Target, a resolvase from Acinetobacter bereziniae (possibly one domain of it): MRAYAYFRTEEVSKEDFNYADYLKKYGYEIPKNRFIFEQVKVGTPLNFRQNLIILINYTLESGDLLIIDGIDSLGSDFKEIYSIVSVIFKKGIRLVCLEFSKKEIKGDIAKYIKFATL
Starting binder, a 66-residue minibinder: SEKDRQEIIKILEKAISAVEKEGDLGDPNIQMMLIELKALLERVKKGEIEPNDAFREMMRILTVNS

Predicted complex (target, then binder):
């Protein structure tokens, strides 16, 4: 299983918190080169979150796991978040959103989100 | 905005429909999911919750009850 983590931060002090040790406690062992950081303010529009766009569109493959700390990591408003979540599930990328649950979002949820897309 | 409110209503209505069509309606977790989604939809229709907050709550409901 390949796993990546994506974190939006406003500071370069990502080294002050050991994300690897934190995730390892939940059974996720992630190499440092798979920790993807976006240094932008909360509310920054999706089109300025280039590391996220590259991650979703080019780096992640079907069956890969993406770990995020909160749903707002995926965009500045519900429309951006909805579009990115829809792409994630359409590509078969598995998602953990620590804000909601430490467990993976199940495939049945992916069906419900896909049907809600227009 | 009113446009955003109408858009989140559409998203919620389709999510509810998908759960009713695809979910195991004998499962208490699915039953609770539907109860919470329908209550959320009413709050959105009444303007009692902002669209971005409603979307976050929808995602929480779908995640926690599955």
């Amino acid at each position: 299983m390949r796993a990546y983590a994506y974190f939006r931060t406003e500071e370069v002090s990502k080294e002050d918190f050991n994300y690897a040790d934190y995730l390892k406690k939940y059974g996720y062992e992630i190499p440092k080169n798979r920790f993807i950081f976006e240094q932008v303010k909360v509310g920054t529009p999706l089109n300025f979150r280039q590391n996220l766009i590259i991650l979703i569109n080019y780096t992640l493959e079907s069956g890969d796991l993406l770990i995020i700390d909160g749903i707002d990591s995926l965009g500045s408003d519900f429309k951006e978040i909805y579009s990115i979540v829809s792409v994630i599930f359409k590509k078969g990328i598995r998602l953990v959103c620590l804000e909601f649950s430490k467990k993976e979002i199940k495939g049945d949820i992916a069906k419900y989100i896909k049907f809600a897309t227009l | 905005s009113e446009k955003d409110r109408q858009e989140i209503i559409k998203i919620l209505e389709k999510a509810i429909s998908a759960v009713e069509k695809e979910g195991d309606l004998g499962d208490p977790n699915i039953q609770m999911m539907l109860i919470e989604l329908k209550a959320l939809l009413e709050r959105v229709k009444k303007g009692e919750i902002e669209p971005n907050d409603a979307f976050r709550e929808m995602m929480r409901i779908l995640t926690v009850n599955s």

Resolvases are enzymes that cut and rejoin DNA at specific sites. The binder is a small three-helix protein, and its helices 1 and 3 supply most of the starting contacts. On the target, the site is rich in aromatic residues: Phe78 and Tyr82 on one side, Phe100 in a loop, Tyr112 and Phe115 on another helix. Charged residues sit among them, notably Lys79, Asp72 and Glu99. Every structure and every outcome below is a computer prediction; nothing here has been measured in the laboratory. Each step changes the current lead, which at first is the starting binder.

### Step 1: positions 14, 19 and 64

The replacements are Lys14 to Val, Val19 to Phe and Val64 to Tyr. In helix 1, Lys14 lies against the target's Leu118 and Val19 against its Tyr112. Val64, in helix 3, only grazes Phe100.

Carrying all three, the complex with the target is predicted to be less stable than the current lead, which stays as it is. Val14 now meets Ala116, Phe19 keeps Tyr112 and adds Ile109, and Tyr64 finds no lasting partner. The contacts do not explain the loss, and the three changes are not separated.

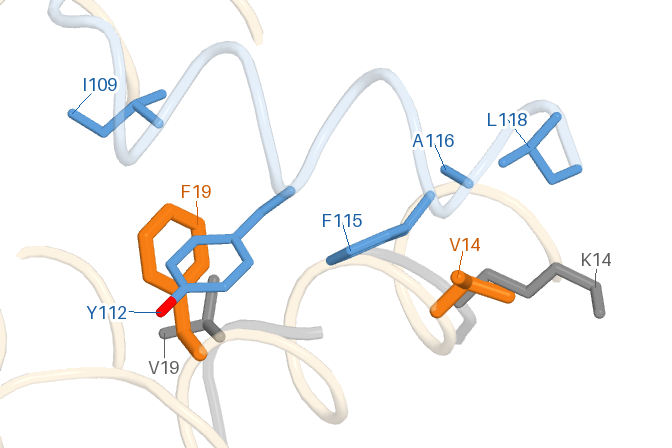
Close-up of Lys14 to Val and Val19 to Phe, old side chains gray and new ones orange, with the target's Ile109, Tyr112, Phe115, Ala116 and Leu118 in blue. Here and below, any dashes link polar atoms that lie close in one sampled model; a bond that most other predictions lack is treated as absent in the text.

### Step 2: positions 8 and 60

The replacements are Ile8 to Thr and Arg60 to Lys. Ile8, in helix 1, rests on the target's Phe78; Arg60, in helix 3, lies along Phe100.

Against the current lead, this pair is predicted to leave a poorer binder, so neither is kept. Lys60 still reaches Phe100, but Thr8 has almost let go of Phe78. A likely contributor is the smaller, more polar threonine, which offers the aromatic ring less nonpolar surface.

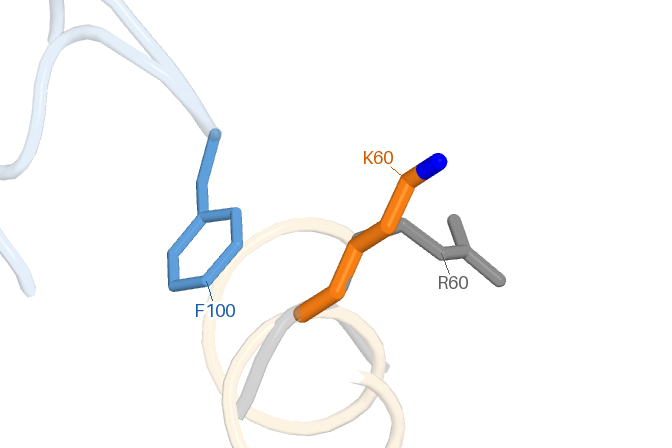
Close-up of Arg60 to Lys, with the target's Phe100.

### Step 3: position 55

The single replacement is Phe55 to Met. Phe55 sits in helix 3, against the target's Phe78, Ile81 and Tyr82.

On this prediction, Phe55 to Met would make binding weaker, and the current lead keeps its phenylalanine. Met55 still touches Phe78 and Tyr82 but loses Ile81. Methionine is nonpolar too, so the likely cost is the aromatic ring itself, which suits a pocket lined by other rings.

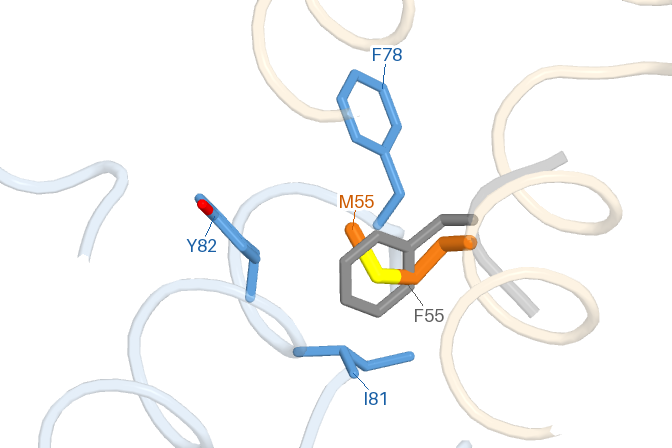
Close-up of Phe55 to Met, with the target's Phe78, Ile81 and Tyr82.

### Step 4: positions 14 and 55

The replacements are Lys14 to His and Phe55 to Asp. Lys14 lies against the target's Leu118, and Phe55 fills the space beside Phe78, Ile81 and Tyr82.

With both in place, the complex is predicted to be far less stable than the current lead, which is retained. The model no longer places the binder reliably, so there are no new contacts to read. A negative charge set among nonpolar and aromatic residues is a likely cause, though His14 changes at the same time.

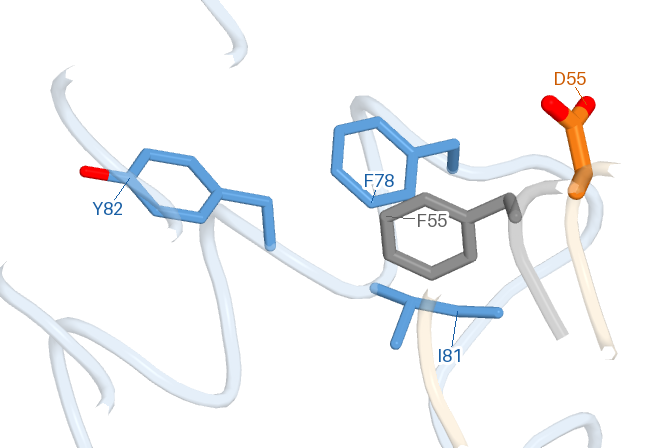
Close-up of Phe55 to Asp, with the target's Phe78, Ile81 and Tyr82.

### Step 5: positions 4, 52 and 59

The replacements are Asp4 to Val, Asn52 to Glu and Met59 to Val. Asp4, in helix 1, touches the target's Phe78 and forms a salt bridge with Lys79. In helix 3, Asn52 lies by Asp77 and its side chain hydrogen-bonds to the backbone of Phe78, while Met59 rests on Phe100 and Ile113.

Against the current lead, the trio is predicted to leave a much poorer binder, and none is carried forward. Again the predicted complex is too uncertain to show new contacts. One plausible factor is charge: Val4 cannot pair with Lys79. The blame cannot be divided among the three.

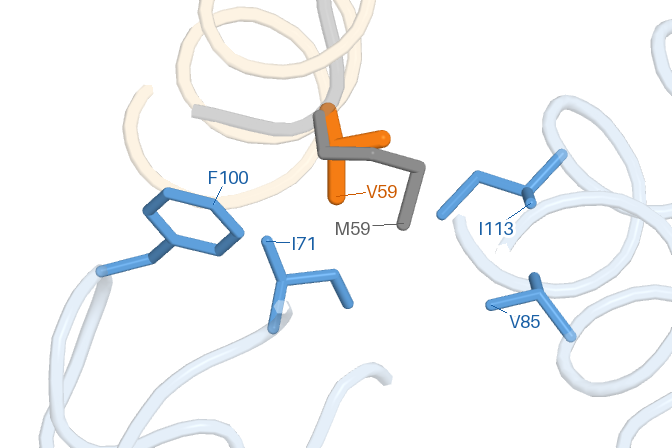
Close-up of Met59 to Val, with the target's Ile71, Val85, Phe100 and Ile113.

### Step 6: positions 4, 14 and 19

The replacements are Asp4 to Thr, Lys14 to Glu and Val19 to Gln, all in helix 1. Asp4 pairs with the target's Lys79 and touches Phe78, Lys14 meets Leu118, and Val19 lies on Tyr112.

On this prediction, the three together would make binding much weaker, and the current lead stands. Thr4 keeps Phe78 but not the salt bridge, Glu14 only skims Phe115 and Ala116, and Gln19 stays on Tyr112. Nearby, Ala18 loses Phe115. The missing charge pair probably contributes, but no change is tested alone.

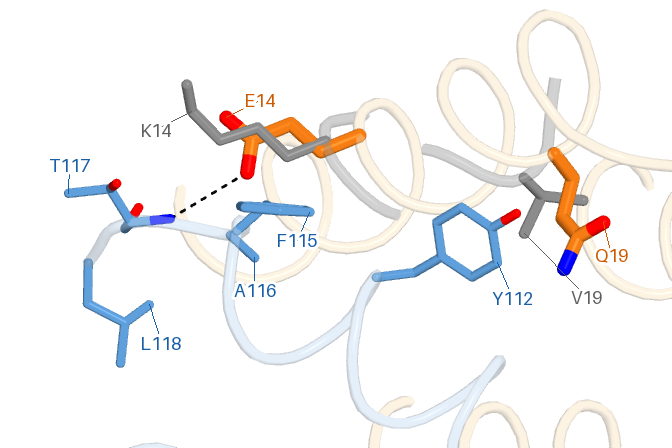
Close-up of Lys14 to Glu and Val19 to Gln, with the target's Tyr112, Phe115, Ala116, Thr117 and Leu118.

### Step 7: positions 33 and 63

The replacements are Met33 to Ile and Thr63 to Phe. Met33, in helix 2, touches the target's Tyr112. Thr63, near the end of helix 3, touches Phe100.

Carrying both, the complex is predicted to be more stable than before, and this design becomes the current lead. Phe63 reaches Leu95, Val96, Cys97, Phe100 and Ile105, while Ile33 merely brushes Ile109. Met59 adds Val85, and Ser66 adds Ile105 and Lys106. The broad nonpolar ring at 63 may help, but the pair is not split.

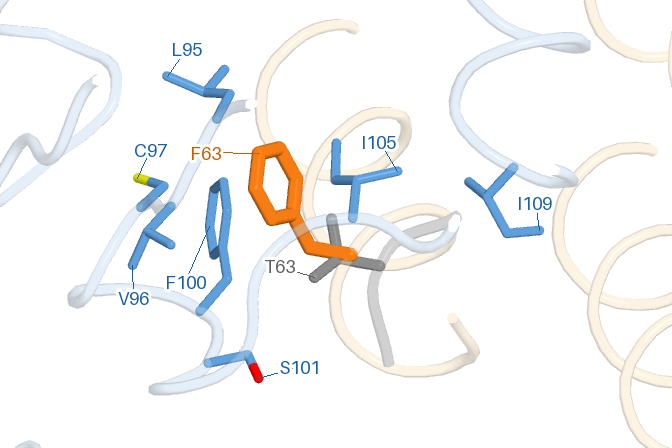
Close-up of Thr63 to Phe, with the target's Leu95, Val96, Cys97, Phe100, Ser101, Ile105 and Ile109.

### Step 8: positions 52 and 56

The replacements are Asn52 to His and Arg56 to Ser, both in helix 3. Asn52 holds the backbone of the target's Phe78 through its side chain. Arg56 forms salt bridges with Asp72 and Glu99.

Against the current lead, the pair is predicted to leave a far poorer binder, and both are dropped. His52 keeps the bond to Phe78's backbone and adds one to Asp72. Ser56 has only faint contact with Ile71 and Phe100. The likelier cause is the lost positive charge opposite two acidic residues, although the changes come together.

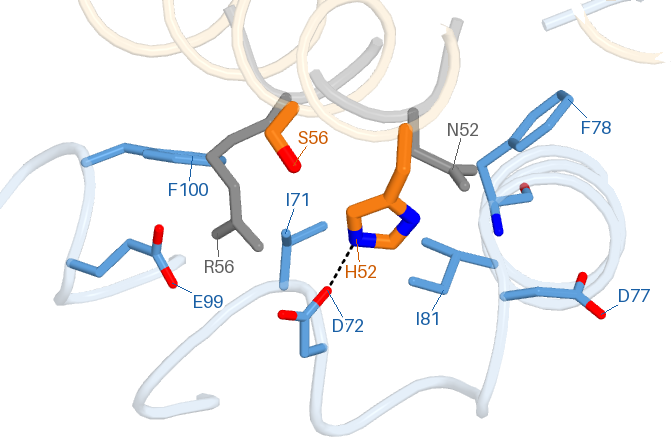
Close-up of Asn52 to His and Arg56 to Ser, with the target's Ile71, Asp72, Asp77, Phe78, Ile81, Glu99 and Phe100.

### Step 9: position 19

The single replacement is Val19 to Ile. Val19 sits in helix 1, against the target's Tyr112.

On this prediction, Val19 to Ile would make binding stronger, and the isoleucine joins the current lead. Ile19 touches the same tyrosine. The likely gain is modest extra nonpolar surface at a place that already faces an aromatic ring.

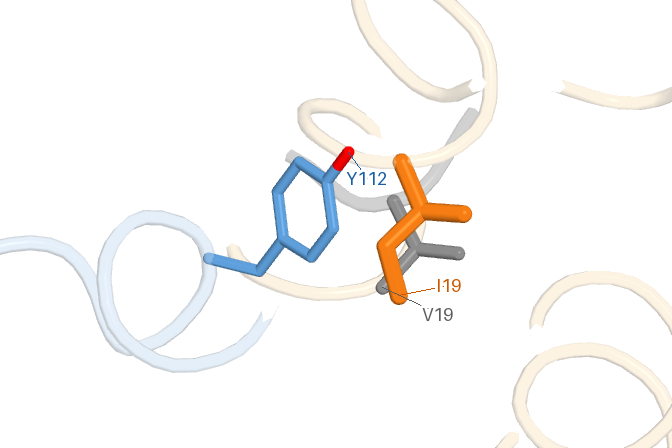
Close-up of Val19 to Ile, with the target's Tyr112.

### Step 10: position 63

The single replacement is Phe63 to Tyr, which adds one hydroxyl group. Phe63 lies across the target's Leu95, Val96, Cys97, Phe100 and Ile105.

Carrying Tyr63, the complex is predicted to be far less stable than the current lead, which keeps Phe63. Yet Tyr63 hydrogen-bonds to the backbones of Leu95, Cys97 and Lys103 and touches Cys97, Phe100, Ser101, Glu104 and Ile105. Elsewhere, Met59 loses Ile71. The new bonds look favorable, so the contacts do not explain the size of the drop.

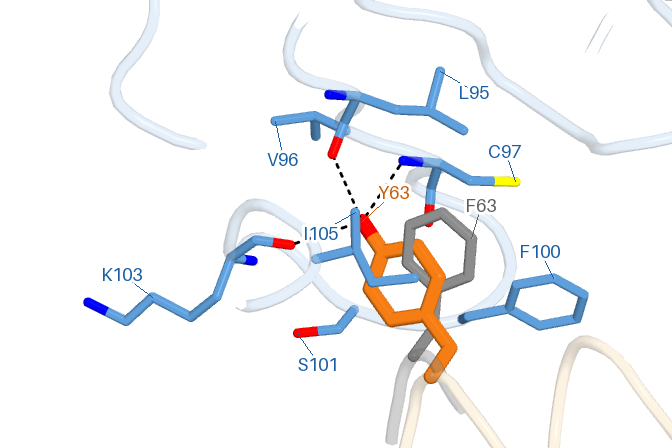
Close-up of Phe63 to Tyr, with the target's Leu95, Val96, Cys97, Phe100, Ser101, Lys103 and Ile105.

### Step 11: position 22

The single replacement is Glu22 to Asn. In the current lead, Glu22, near the end of helix 1, has only slight contact with the target's Tyr112.

Against the current lead, Glu22 to Asn is predicted to leave a poorer binder, and Glu22 remains. Asn22 lies more fully on Tyr112, and its own backbone hydrogen-bonds to that residue. Contact increases while the prediction worsens, and nothing in the contacts accounts for this.

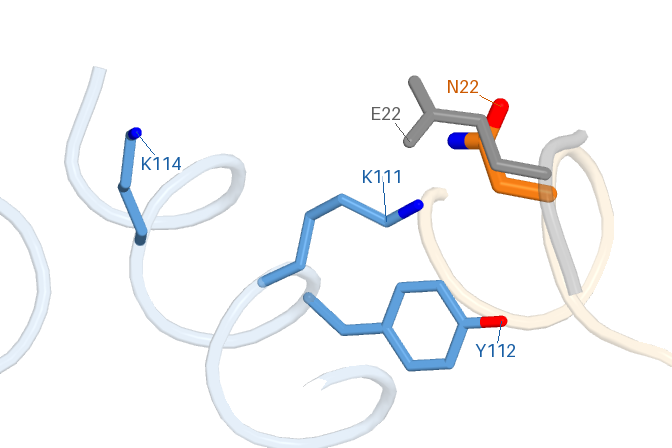
Close-up of Glu22 to Asn, with the target's Lys111, Tyr112 and Lys114.

### Step 12: position 63 again

The single replacement is Phe63 to Ser. Phe63 still spans the target's Leu95, Val96, Cys97, Phe100 and Ile105.

On this prediction, Phe63 to Ser would make binding about the same, and the current lead is not changed. Ser63 keeps only Phe100 and Ile105, while neighboring Val64 picks up Phe100. The ring's wide contact is therefore not clearly essential, and the contacts do not say why its loss costs so little.

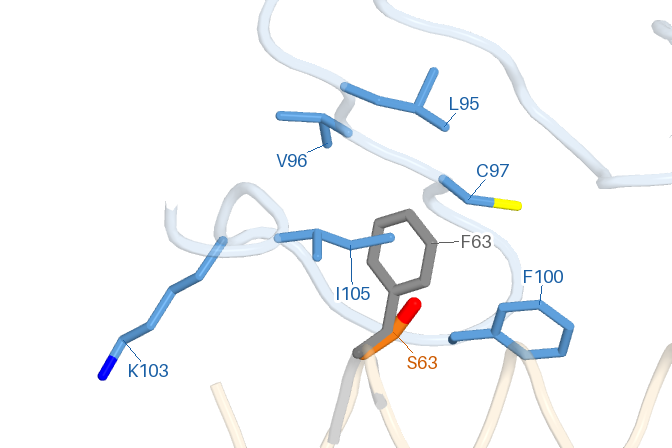
Close-up of Phe63 to Ser, with the target's Leu95, Val96, Cys97, Phe100, Lys103 and Ile105.

### Step 13: position 7

The single replacement is Glu7 to Trp. Glu7, in helix 1, rests on the target's Phe78.

Carrying Trp7, the complex is predicted to be less stable than the current lead, so Glu7 stays. Trp7 keeps Phe78 and adds Tyr82 and Leu118. More aromatic contact does not bring a better prediction here, and the contacts give no reason.

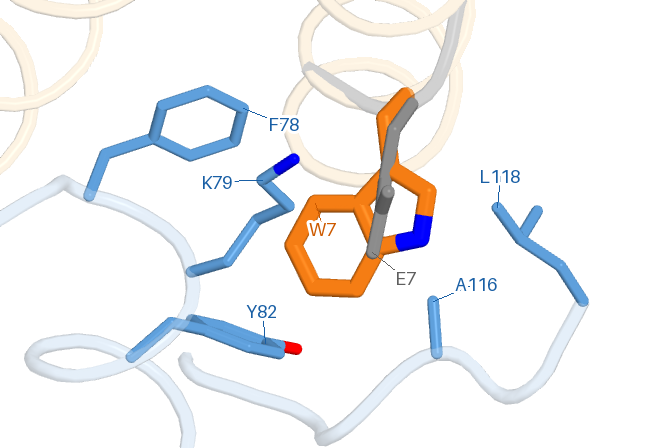
Close-up of Glu7 to Trp, with the target's Phe78, Lys79, Tyr82, Ala116 and Leu118.

### Step 14: positions 8 and 23

The replacements are Ile8 to Leu and Gly23 to Ala. Ile8 rests on the target's Phe78; Gly23, in the loop after helix 1, just reaches Tyr112.

Against the current lead, the pair is predicted to leave the binder about unchanged, and neither is adopted. Leu8 holds Phe78 as before, and Ala23 sits more firmly on Tyr112. Swapping one nonpolar side chain for another of equal size plausibly changes little at position 8.

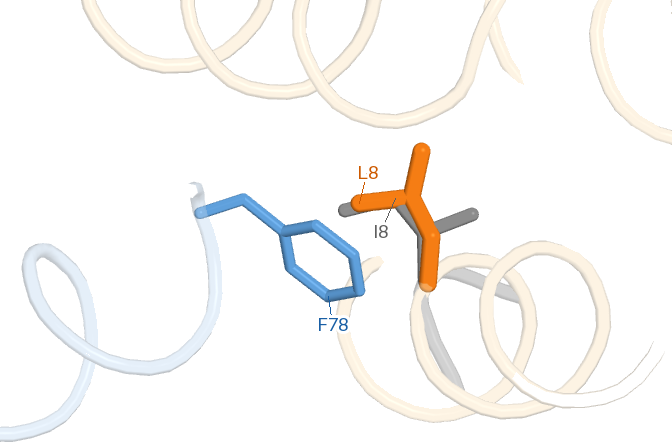
Close-up of Ile8 to Leu, with the target's Phe78.

### Step 15: positions 7, 15 and 23

The replacements are Glu7 to Ile, Ala15 to Leu and Gly23 to Ala. Glu7 touches the target's Phe78, while Ala15, in helix 1, and Gly23 both lie at the margin of Tyr112.

On this prediction, the three would make binding no clearly different, and the current lead holds. Ile7 keeps Phe78, Leu15 gains Tyr112 and Ile113, and Ala23 gains Tyr112. However, Ile11 loses Phe78 and Arg56 loses Ile71. These gains and losses may offset one another.

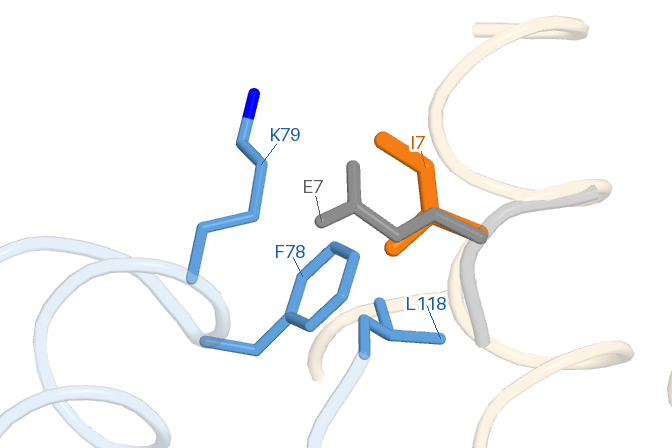
Close-up of Glu7 to Ile, with the target's Phe78, Lys79 and Leu118.

### Step 16: positions 15, 22 and 23

The replacements are Ala15 to Leu, Glu22 to Asn and Gly23 to Ala. All three old residues have only marginal contact with the target's Tyr112.

Carrying them together, the complex is predicted to be more stable than before, and all three enter the current lead. Leu15 meets Tyr112 and Ile113, Asn22 meets Tyr112 and Phe115, and Ala23 meets Tyr112. Ala18 also gains Phe115 and Ala116, and Met58 gains Tyr82. Added nonpolar surface around Tyr112 may help, but the benefit belongs to the set.

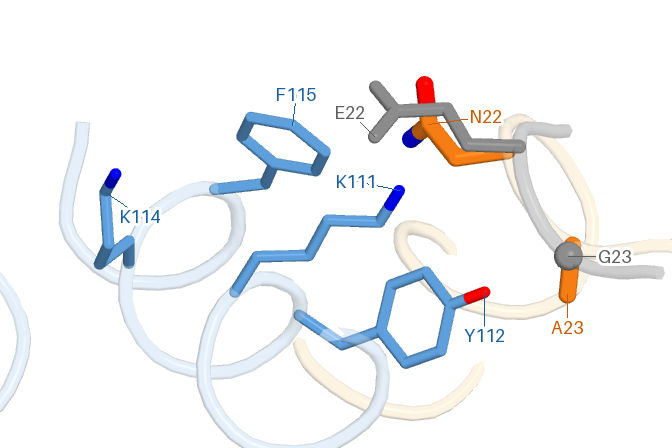
Close-up of Glu22 to Asn and Gly23 to Ala, with the target's Lys111, Tyr112, Lys114 and Phe115.

### The overall best

The design from step 16 is the best of the series, and it is predicted to bind far better than the starting binder. It carries Leu15, Ile19, Asn22, Ala23, Ile33 and Phe63.

Final binder: SEKDRQEIIKILEKLISAIEKNADLGDPNIQMILIELKALLERVKKGEIEPNDAFREMMRILFVNS

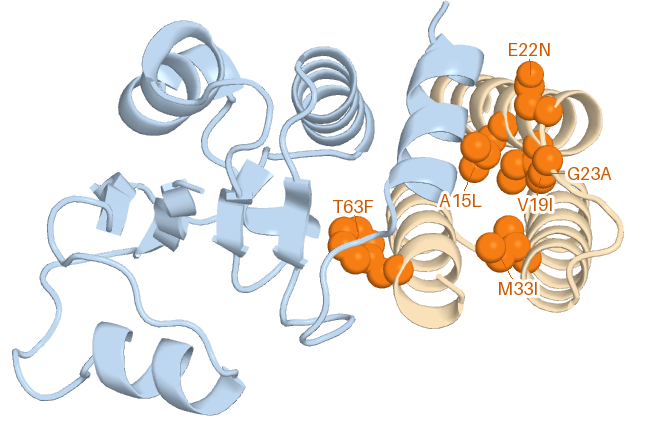
The whole final complex, target pale blue and binder pale orange, with the side chains that differ from the start as orange spheres.

### What this target wants from a binder

The predictions favor an aromatic side chain at binder position 55, against the target's Phe78, Ile81 and Tyr82: methionine alone is worse, and aspartate appears in a much worse pair. They also favor keeping Arg56 opposite Asp72 and Glu99, Asp4 opposite Lys79, and Asn52 at the backbone of Phe78, though these three were only ever changed in company.

Position 8 seems to want a nonpolar side chain on Phe78, with isoleucine and leucine about equal. Position 19 favors isoleucine over valine on Tyr112, the clearest single gain; phenylalanine and glutamine there appear only in losing groups. Leu15, Asn22 and Ala23 are favored as a set, since Asn22 alone is worse.

At position 63, phenylalanine and serine come out about even, while tyrosine is best avoided. Tryptophan at 7 is also disfavored. Adding contacts is not a goal in itself: several replacements here touch more of the target and are still predicted to bind less well.